Researcher: Which surface does the binder cover on this target, a bacterial CBS domain-containing protein?

Modeller: It covers an exposed strand edge, the loop leading into it and nearby helical patches. The complexes are computed, as is every effect on binding; nothing here is measured.

Researcher: Here is the target: MLVKDFMKTEFRTVAEAMPIPELAKLFITEKEEGYPVVNAHQEIVGFVTVRDLLQAFLPNYIRNISDFFDYSDNFGYLEIFYMRGRGNLFIVEDIMNYNVLAISGEASLTKALVIMFLNKINTLPVLRGPKILGIIRQRDIISVLFEGS

And the starting minibinder: MELIATDEDGSQVWAEMSEDGKTVYAKYVDPDGEIDEFEVDAQEVLDSMPPYVPPPADEDDPDIYSLFNDEEEHLKYGMARYIRRRQRLRRAQ

In silico complex, binder last:
Amino acid sequence: MLVKDFMKTEFRTVAEAMPIPELAKLFITEKEEGYPVVNAHQEIVGFVTVRDLLQAFLPNYIRNISDFFDYSDNFGYLEIFYMRGRGNLFIVEDIMNYNVLAISGEASLTKALVIMFLNKINTLPVLRGPKILGIIRQRDIISVLFEGS
Amino acid sequence: MELIATDEDGSQVWAEMSEDGKTVYAKYVDPDGEIDEFEVDAQEVLDSMPPYVPPPADEDDPDIYSLFNDEEEHLKYGMARYIRRRQRLRRAQ
């Protein structure tokens, strides 16, 4: 069973220059957990998630939940920028993960699952060279394993 | 100081890490050629970056891709991104 046979070929990409408020609307309305990020040539340059969006505005020095409660007022920084109408100064590139693992469509589903598990990620872009062909997610693999191949 | 990025509009980002690793010396050259030089805390840059994920450990695996196979290029990208964001935010003042 190969990744290309079970990957999703209908998926949204987002531009690296997309303003953060626009990305936020996509996450809210589409209920997706993440999107591949592409440049003007439709080549993958990163991957952006809801976690990336929220984490980028948390203080970087929070090391555990106790530290978080001590610094919760810093969360208002995001609100201040948004209230001033300056949220569009932040773009997807600013928060995306640019160190992306991806997989070939010719790889086995087992290899995809192992990579996701070892790297604690739930989605892999499927590439051929710089071109994104699809997305393979943990839920797509569960579907194959338990609902039939 | 090393040139670490050039954007399509011709703007440039130059950077150098201090010997003690605590400071990034930065230079931004906008498309009109105007120069802004400044220092940033190296830990703030590092904290803004995703973890470096090296290529698979033992063999060339043609099935697995990493967008950054070089830890140095990963760092340069992170520095350039931080510096560009800082300049964008400063100009909004």

The first candidate is P51V+L67I. What do those binder residues touch?

Modeller: P51 hydrogen-bonds through its backbone to target N99. L67 lies against target I44, V45 and V100, pairing backbones with V100. The candidate is predicted to diminish binding. V51 keeps its bond, but I67 loses I44 and the backbone pairing. Branching near the backbone may fit poorly there, though either mutation could be responsible.

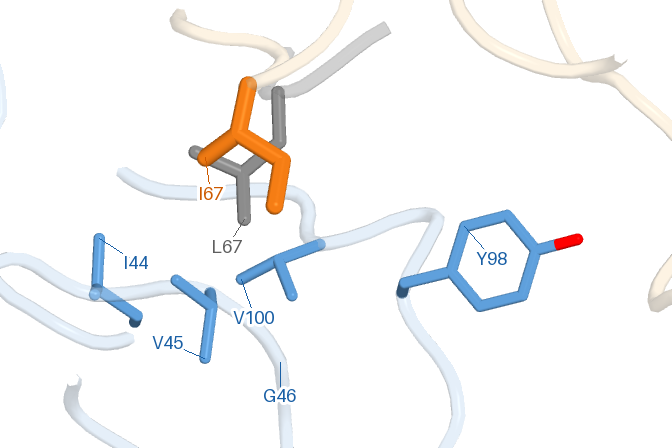
L67I beside target I44, V45 and V100, with the old side chain gray, the new one orange and target residues blue. In every panel, a dashed line is a polar contact in that particular model; the discussion ignores those that don't recur across predictions.

Researcher: What about R84W?

Modeller: R84, on the binder's second helix, forms a salt bridge with target E93. Predicted affinity falls sharply, and no reliable bound arrangement emerges. Tryptophan cannot supply the positive charge, and its bulk may be awkward too.

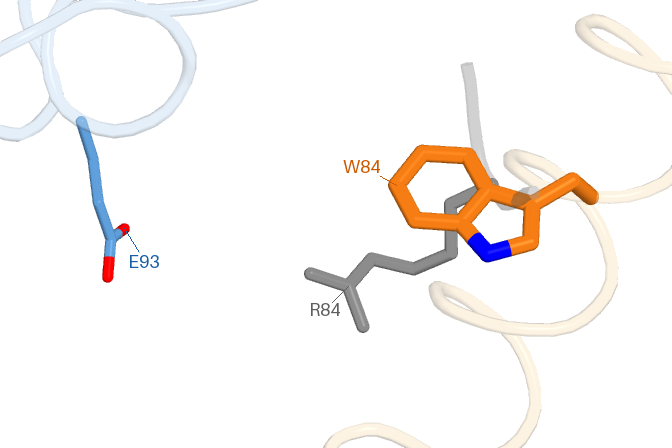
R84W with target E93.

Researcher: And P62D+A92Q?

Modeller: Loop residue P62 grazes target S104, and A92, near the binder's end, meets target L89. Predicted affinity holds level. D62 has no lasting contact and Q92 still meets L89, suggesting these positions have some latitude. The starting design remains the reference.

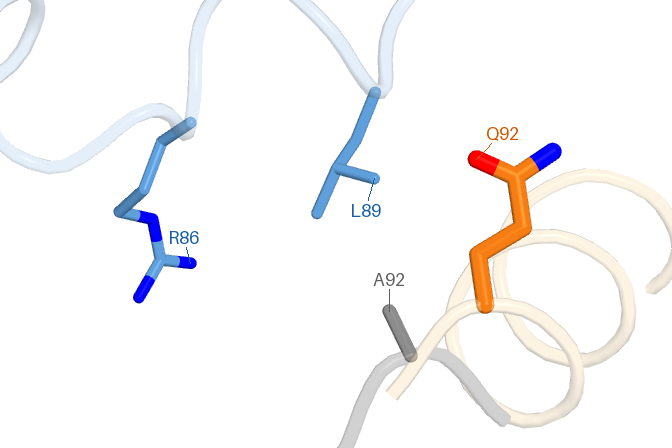
A92Q near target R86 and L89.

Researcher: How does V24I+R84K+R85L fare?

Modeller: V24 sits in a strand without stable target contact, R84 pairs with target E93, and R85 rests against target F90 and D94. The combination is predicted to boost binding and becomes the reference. I24 stays off the interface, K84 preserves the salt bridge, and L85 meets F90, a natural partner for leucine. The binder also shifts, bringing its Y52 against target E43, I44 and V45, so no single mutation can take the credit.

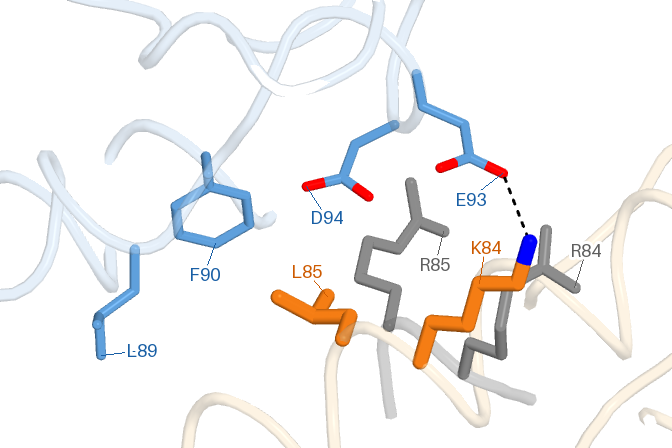
R85L and R84K with target L89, F90, E93 and D94.

Researcher: Next is S66N+Y77K.

Modeller: Strand residue S66 brushes target V100 and L101, while helix residue Y77 leans on target Y98. Predicted affinity rises, and both mutations carry forward. N66 settles against L101, and K77 keeps Y98 while adding a salt bridge to target E93. Either could help, as could another shift, which trades binder Y52's contacts for those of P50 with target N97 and Y98, and E8 with target H41.

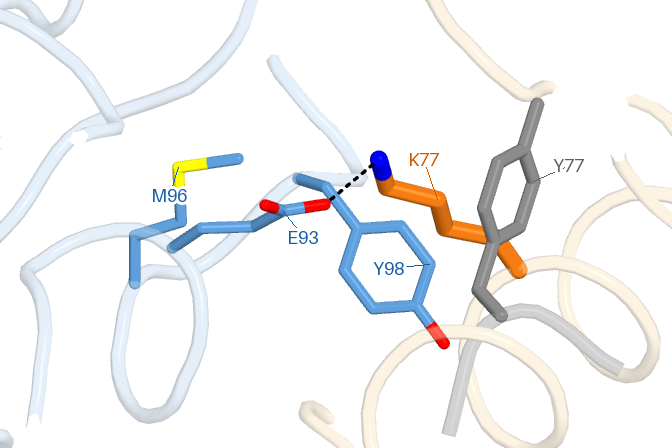
Y77K with target E93, M96 and Y98.

Researcher: What happens with P51V+R86H?

Modeller: Binder P51 now only skims target N99, and helix residue R86 has no regular partner. This pair is predicted to diminish binding. Neither replacement adds contact, and binder V53 leaves target N99 and L101. Proline may help shape that loop, but P51V is never tested alone.

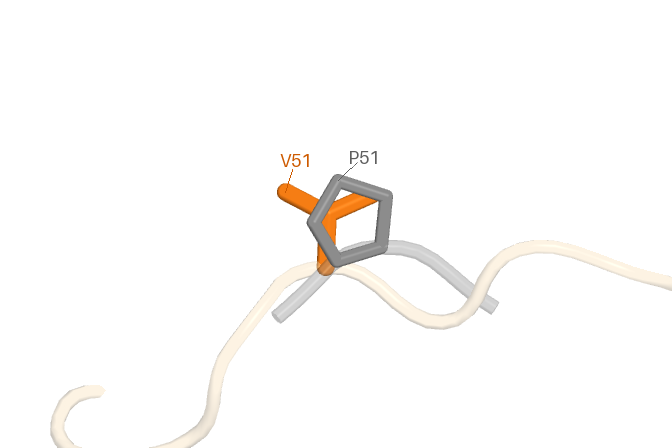
P51V, with no target residue close enough to draw.

Researcher: And M49I+R86Y?

Modeller: Loop residue M49 lightly touches target Y98, and binder R86 is again unpartnered. Predicted affinity falls. The replacements behave much like the originals, while binder E8, P50 and V53 lose target H41, N97 and L101, respectively. The local contacts don't explain why.

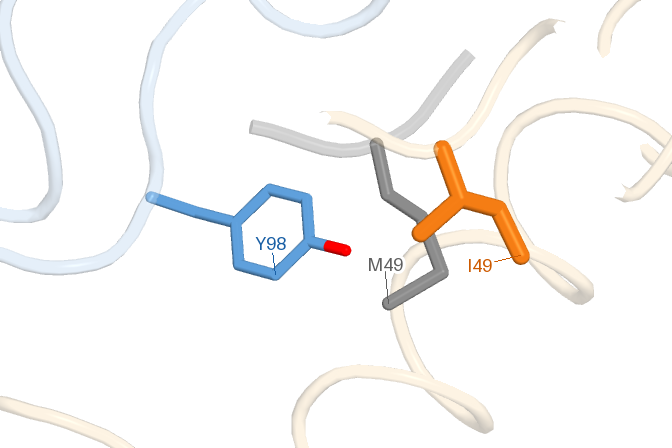
M49I beside target Y98.

Researcher: What does S48T do?

Modeller: S48, in the binder's first helix, has no consistent target contact. Predicted affinity is essentially unchanged, and T48 has none either. Binder V53 loses its contacts here too, so that loss alone need not be costly.

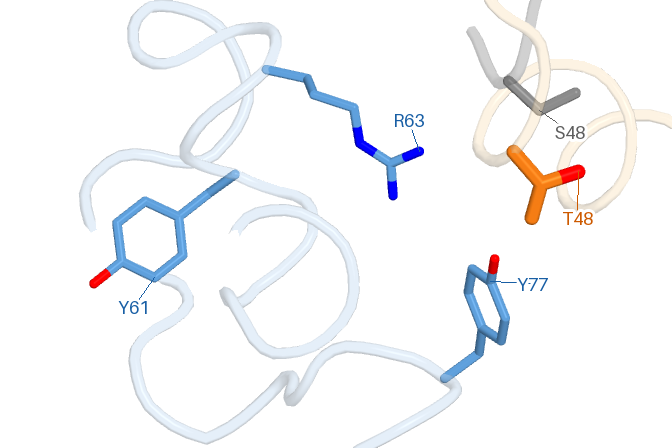
S48T with target Y61, R63 and Y77.

Researcher: Then comes P50M+L67N+H74L.

Modeller: P50 lies against target N97 and Y98. L67 meets target I44 and V100. H74, in the second helix, touches and hydrogen-bonds to target Y98 and N99. The trio is predicted to diminish binding greatly. M50 keeps only glancing contacts elsewhere, and L74 loses the hydrogen bonds. N67 retains the V100 pairing and bonds to the Y98 backbone, but gives up I44. Weakening several holds around one target loop probably explains it, though their shares are unknown.

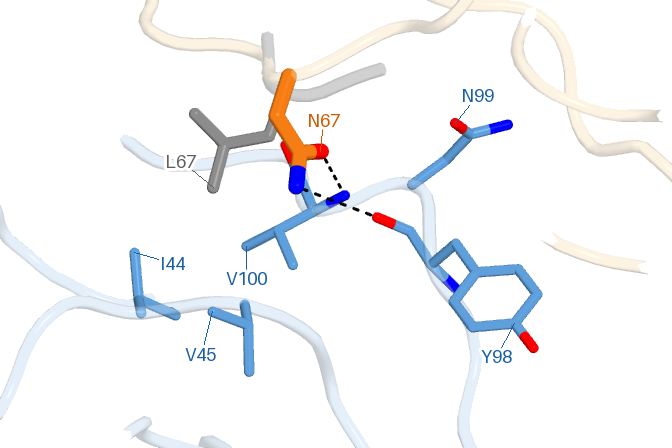
L67N with target I44, V45, Y98, N99 and V100.

Researcher: How about S48L+P50I?

Modeller: S48 has no steady partner, and P50 has target N97 and Y98. Predicted affinity falls. L48 gains nothing and I50 keeps both neighbors, but binder E8 and V53 lose their contacts. Proline's rigidity may matter more than its nonpolar surface, although S48L could contribute.

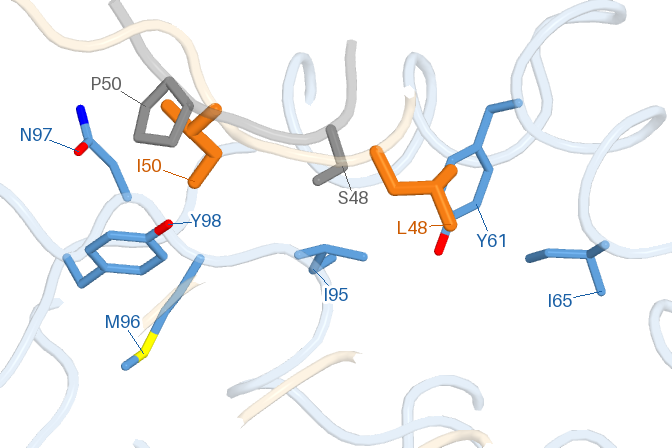
P50I and S48L near target Y61, I65, N97 and Y98.

Researcher: And L67M alone?

Modeller: L67 contacts target I44 and pairs backbones with V100. The mutation is predicted to leave binding about the same. M67 preserves both interactions, suggesting that a flexible hydrophobic chain can stand in for leucine. The reference keeps L67.

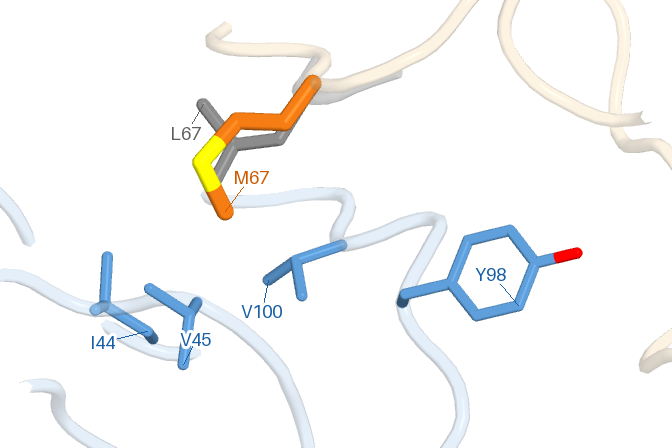
L67M with target I44, V45 and V100.

Researcher: What about the neighboring F68W?

Modeller: F68, in the loop after the binder's pairing strand, rests on target Y98. Tryptophan is predicted to diminish binding. It lies along target N99, V100 and L101 instead, and binder P50 loses target N97 and Y98. The larger ring may not fit where phenylalanine sits.

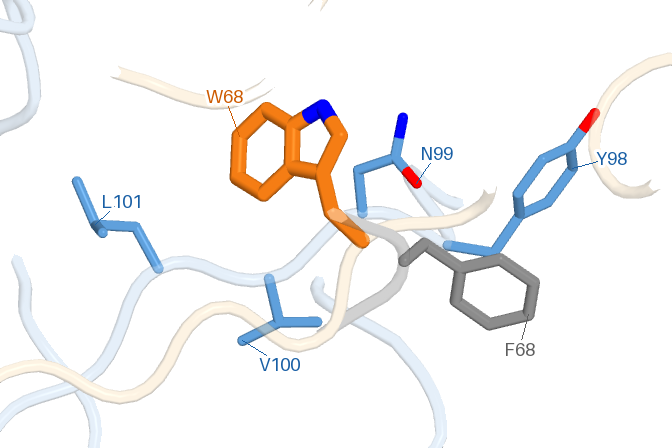
F68W with target Y98, N99, V100 and L101.

Researcher: Next is L46Y+K77R+R86Q.

Modeller: Binder helix residues L46 and R86 lack stable contacts, while K77 touches target Y98 and bridges to E93. Predicted affinity hardly moves. Y46 and Q86 remain unengaged. R77 keeps Y98 but swaps the bridge for a hydrogen bond to the target V45 backbone, so that bridge seems replaceable.

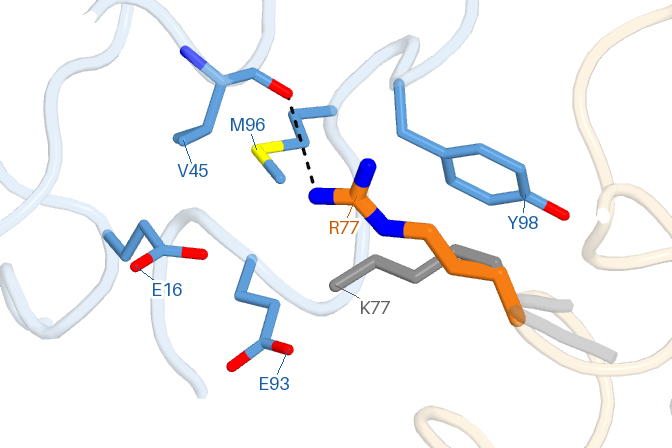
K77R with target V45, E93 and Y98.

Researcher: And E8A+F68L+L89I?

Modeller: Loop residue E8 hydrogen-bonds to target H41, F68 meets target Y98, and binder L89, in the second helix, meets target F90. Predicted affinity stays comparable. A8 loses its bond and I89 merely grazes target L89, while L68 keeps Y98 and adds a backbone hydrogen bond to N99. Gains and losses may cancel, or each may be minor.

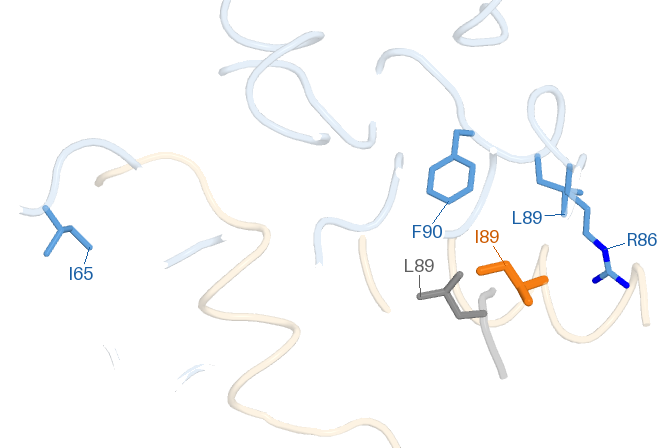
L89I near target R86, L89 and F90.

Researcher: What does F68V give?

Modeller: It replaces the ring resting on target Y98 with a short branched group. Predicted affinity rises, making this the reference. V68 touches both Y98 and N99, and binder R81 gains contact with target E93, although binder K77 loses its salt bridge and Y65 leaves target G129. Considering tryptophan and leucine too, a compact side chain probably fits this loop more comfortably.

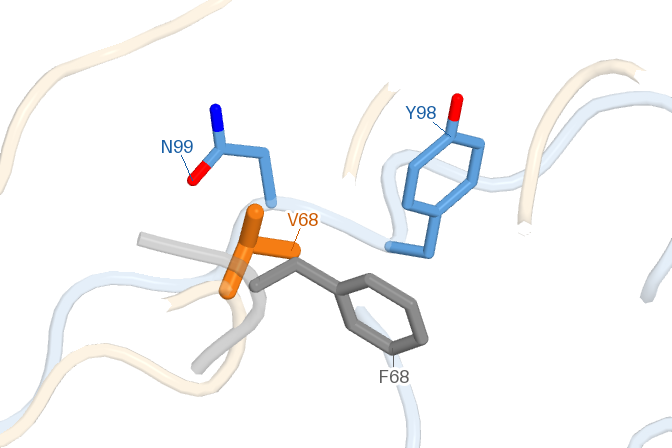
F68V with target Y98 and N99.

Researcher: And I64V?

Modeller: I64, on the pairing strand, contacts target I115. No appreciable change in binding is predicted. V64 still reaches I115, and binder N66 gains a hydrogen bond to target N99. The extra carbon seems dispensable, but I64 stays.

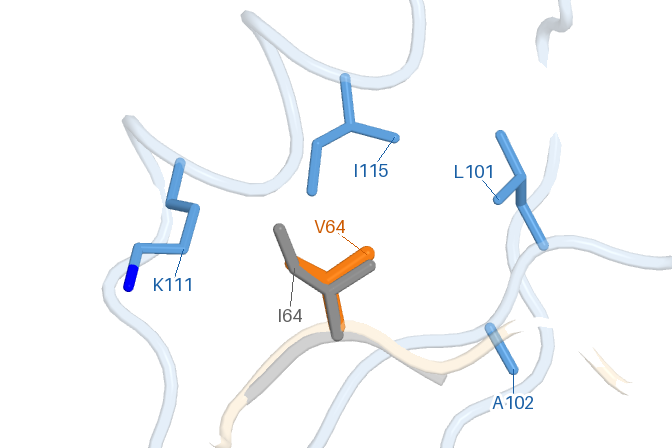
I64V with target L101, A102, K111 and I115.

Researcher: Which design is best overall?

Modeller: The one carrying V24I+S66N+F68V+Y77K+R84K+R85L. Its predicted affinity is far above the start's, and its interface is modelled with confidence: MELIATDEDGSQVWAEMSEDGKTIYAKYVDPDGEIDEFEVDAQEVLDSMPPYVPPPADEDDPDIYNLVNDEEEHLKKGMARYIKLRQRLRRAQ

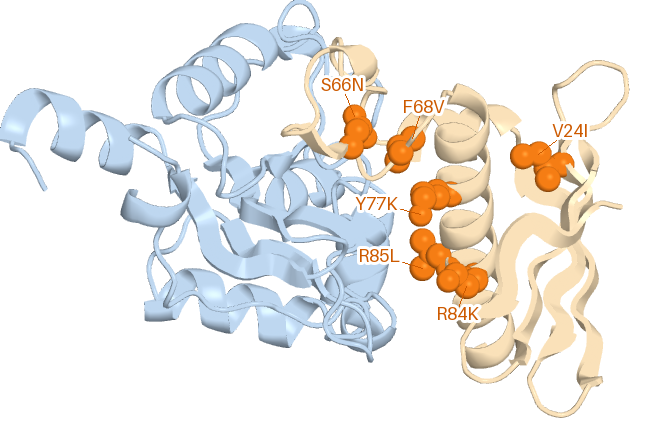
The final complex, with the target pale blue, the binder pale orange and side chains that differ from the start as orange spheres.

Researcher: So what does this target want from a binder?

Modeller: The predictions favor backbone pairing from binder positions 63, 65 and 67 to target S104, A102 and V100, with leucine or methionine at 67 reaching target I44 and a hydrophobic residue at 64 meeting I115. Around target Y98 and N99, they favor compact valine at 68 and retaining P50, P51 and H74, though those three change only in combinations.

Target E93 and D94 suit a positively charged helix face, with lysine or arginine at binder 84, supported by R81 and R88. Binder L85 covers target F90, and binder D61 and D63 complement target K111. Of these, R81, R88, D61 and D63 are never varied, so their importance is inferred from contacts. The predictions argue against tryptophan at binder 68 or 84 and, more tentatively, against isoleucine or asparagine at 67 and replacing the prolines at 50 and 51.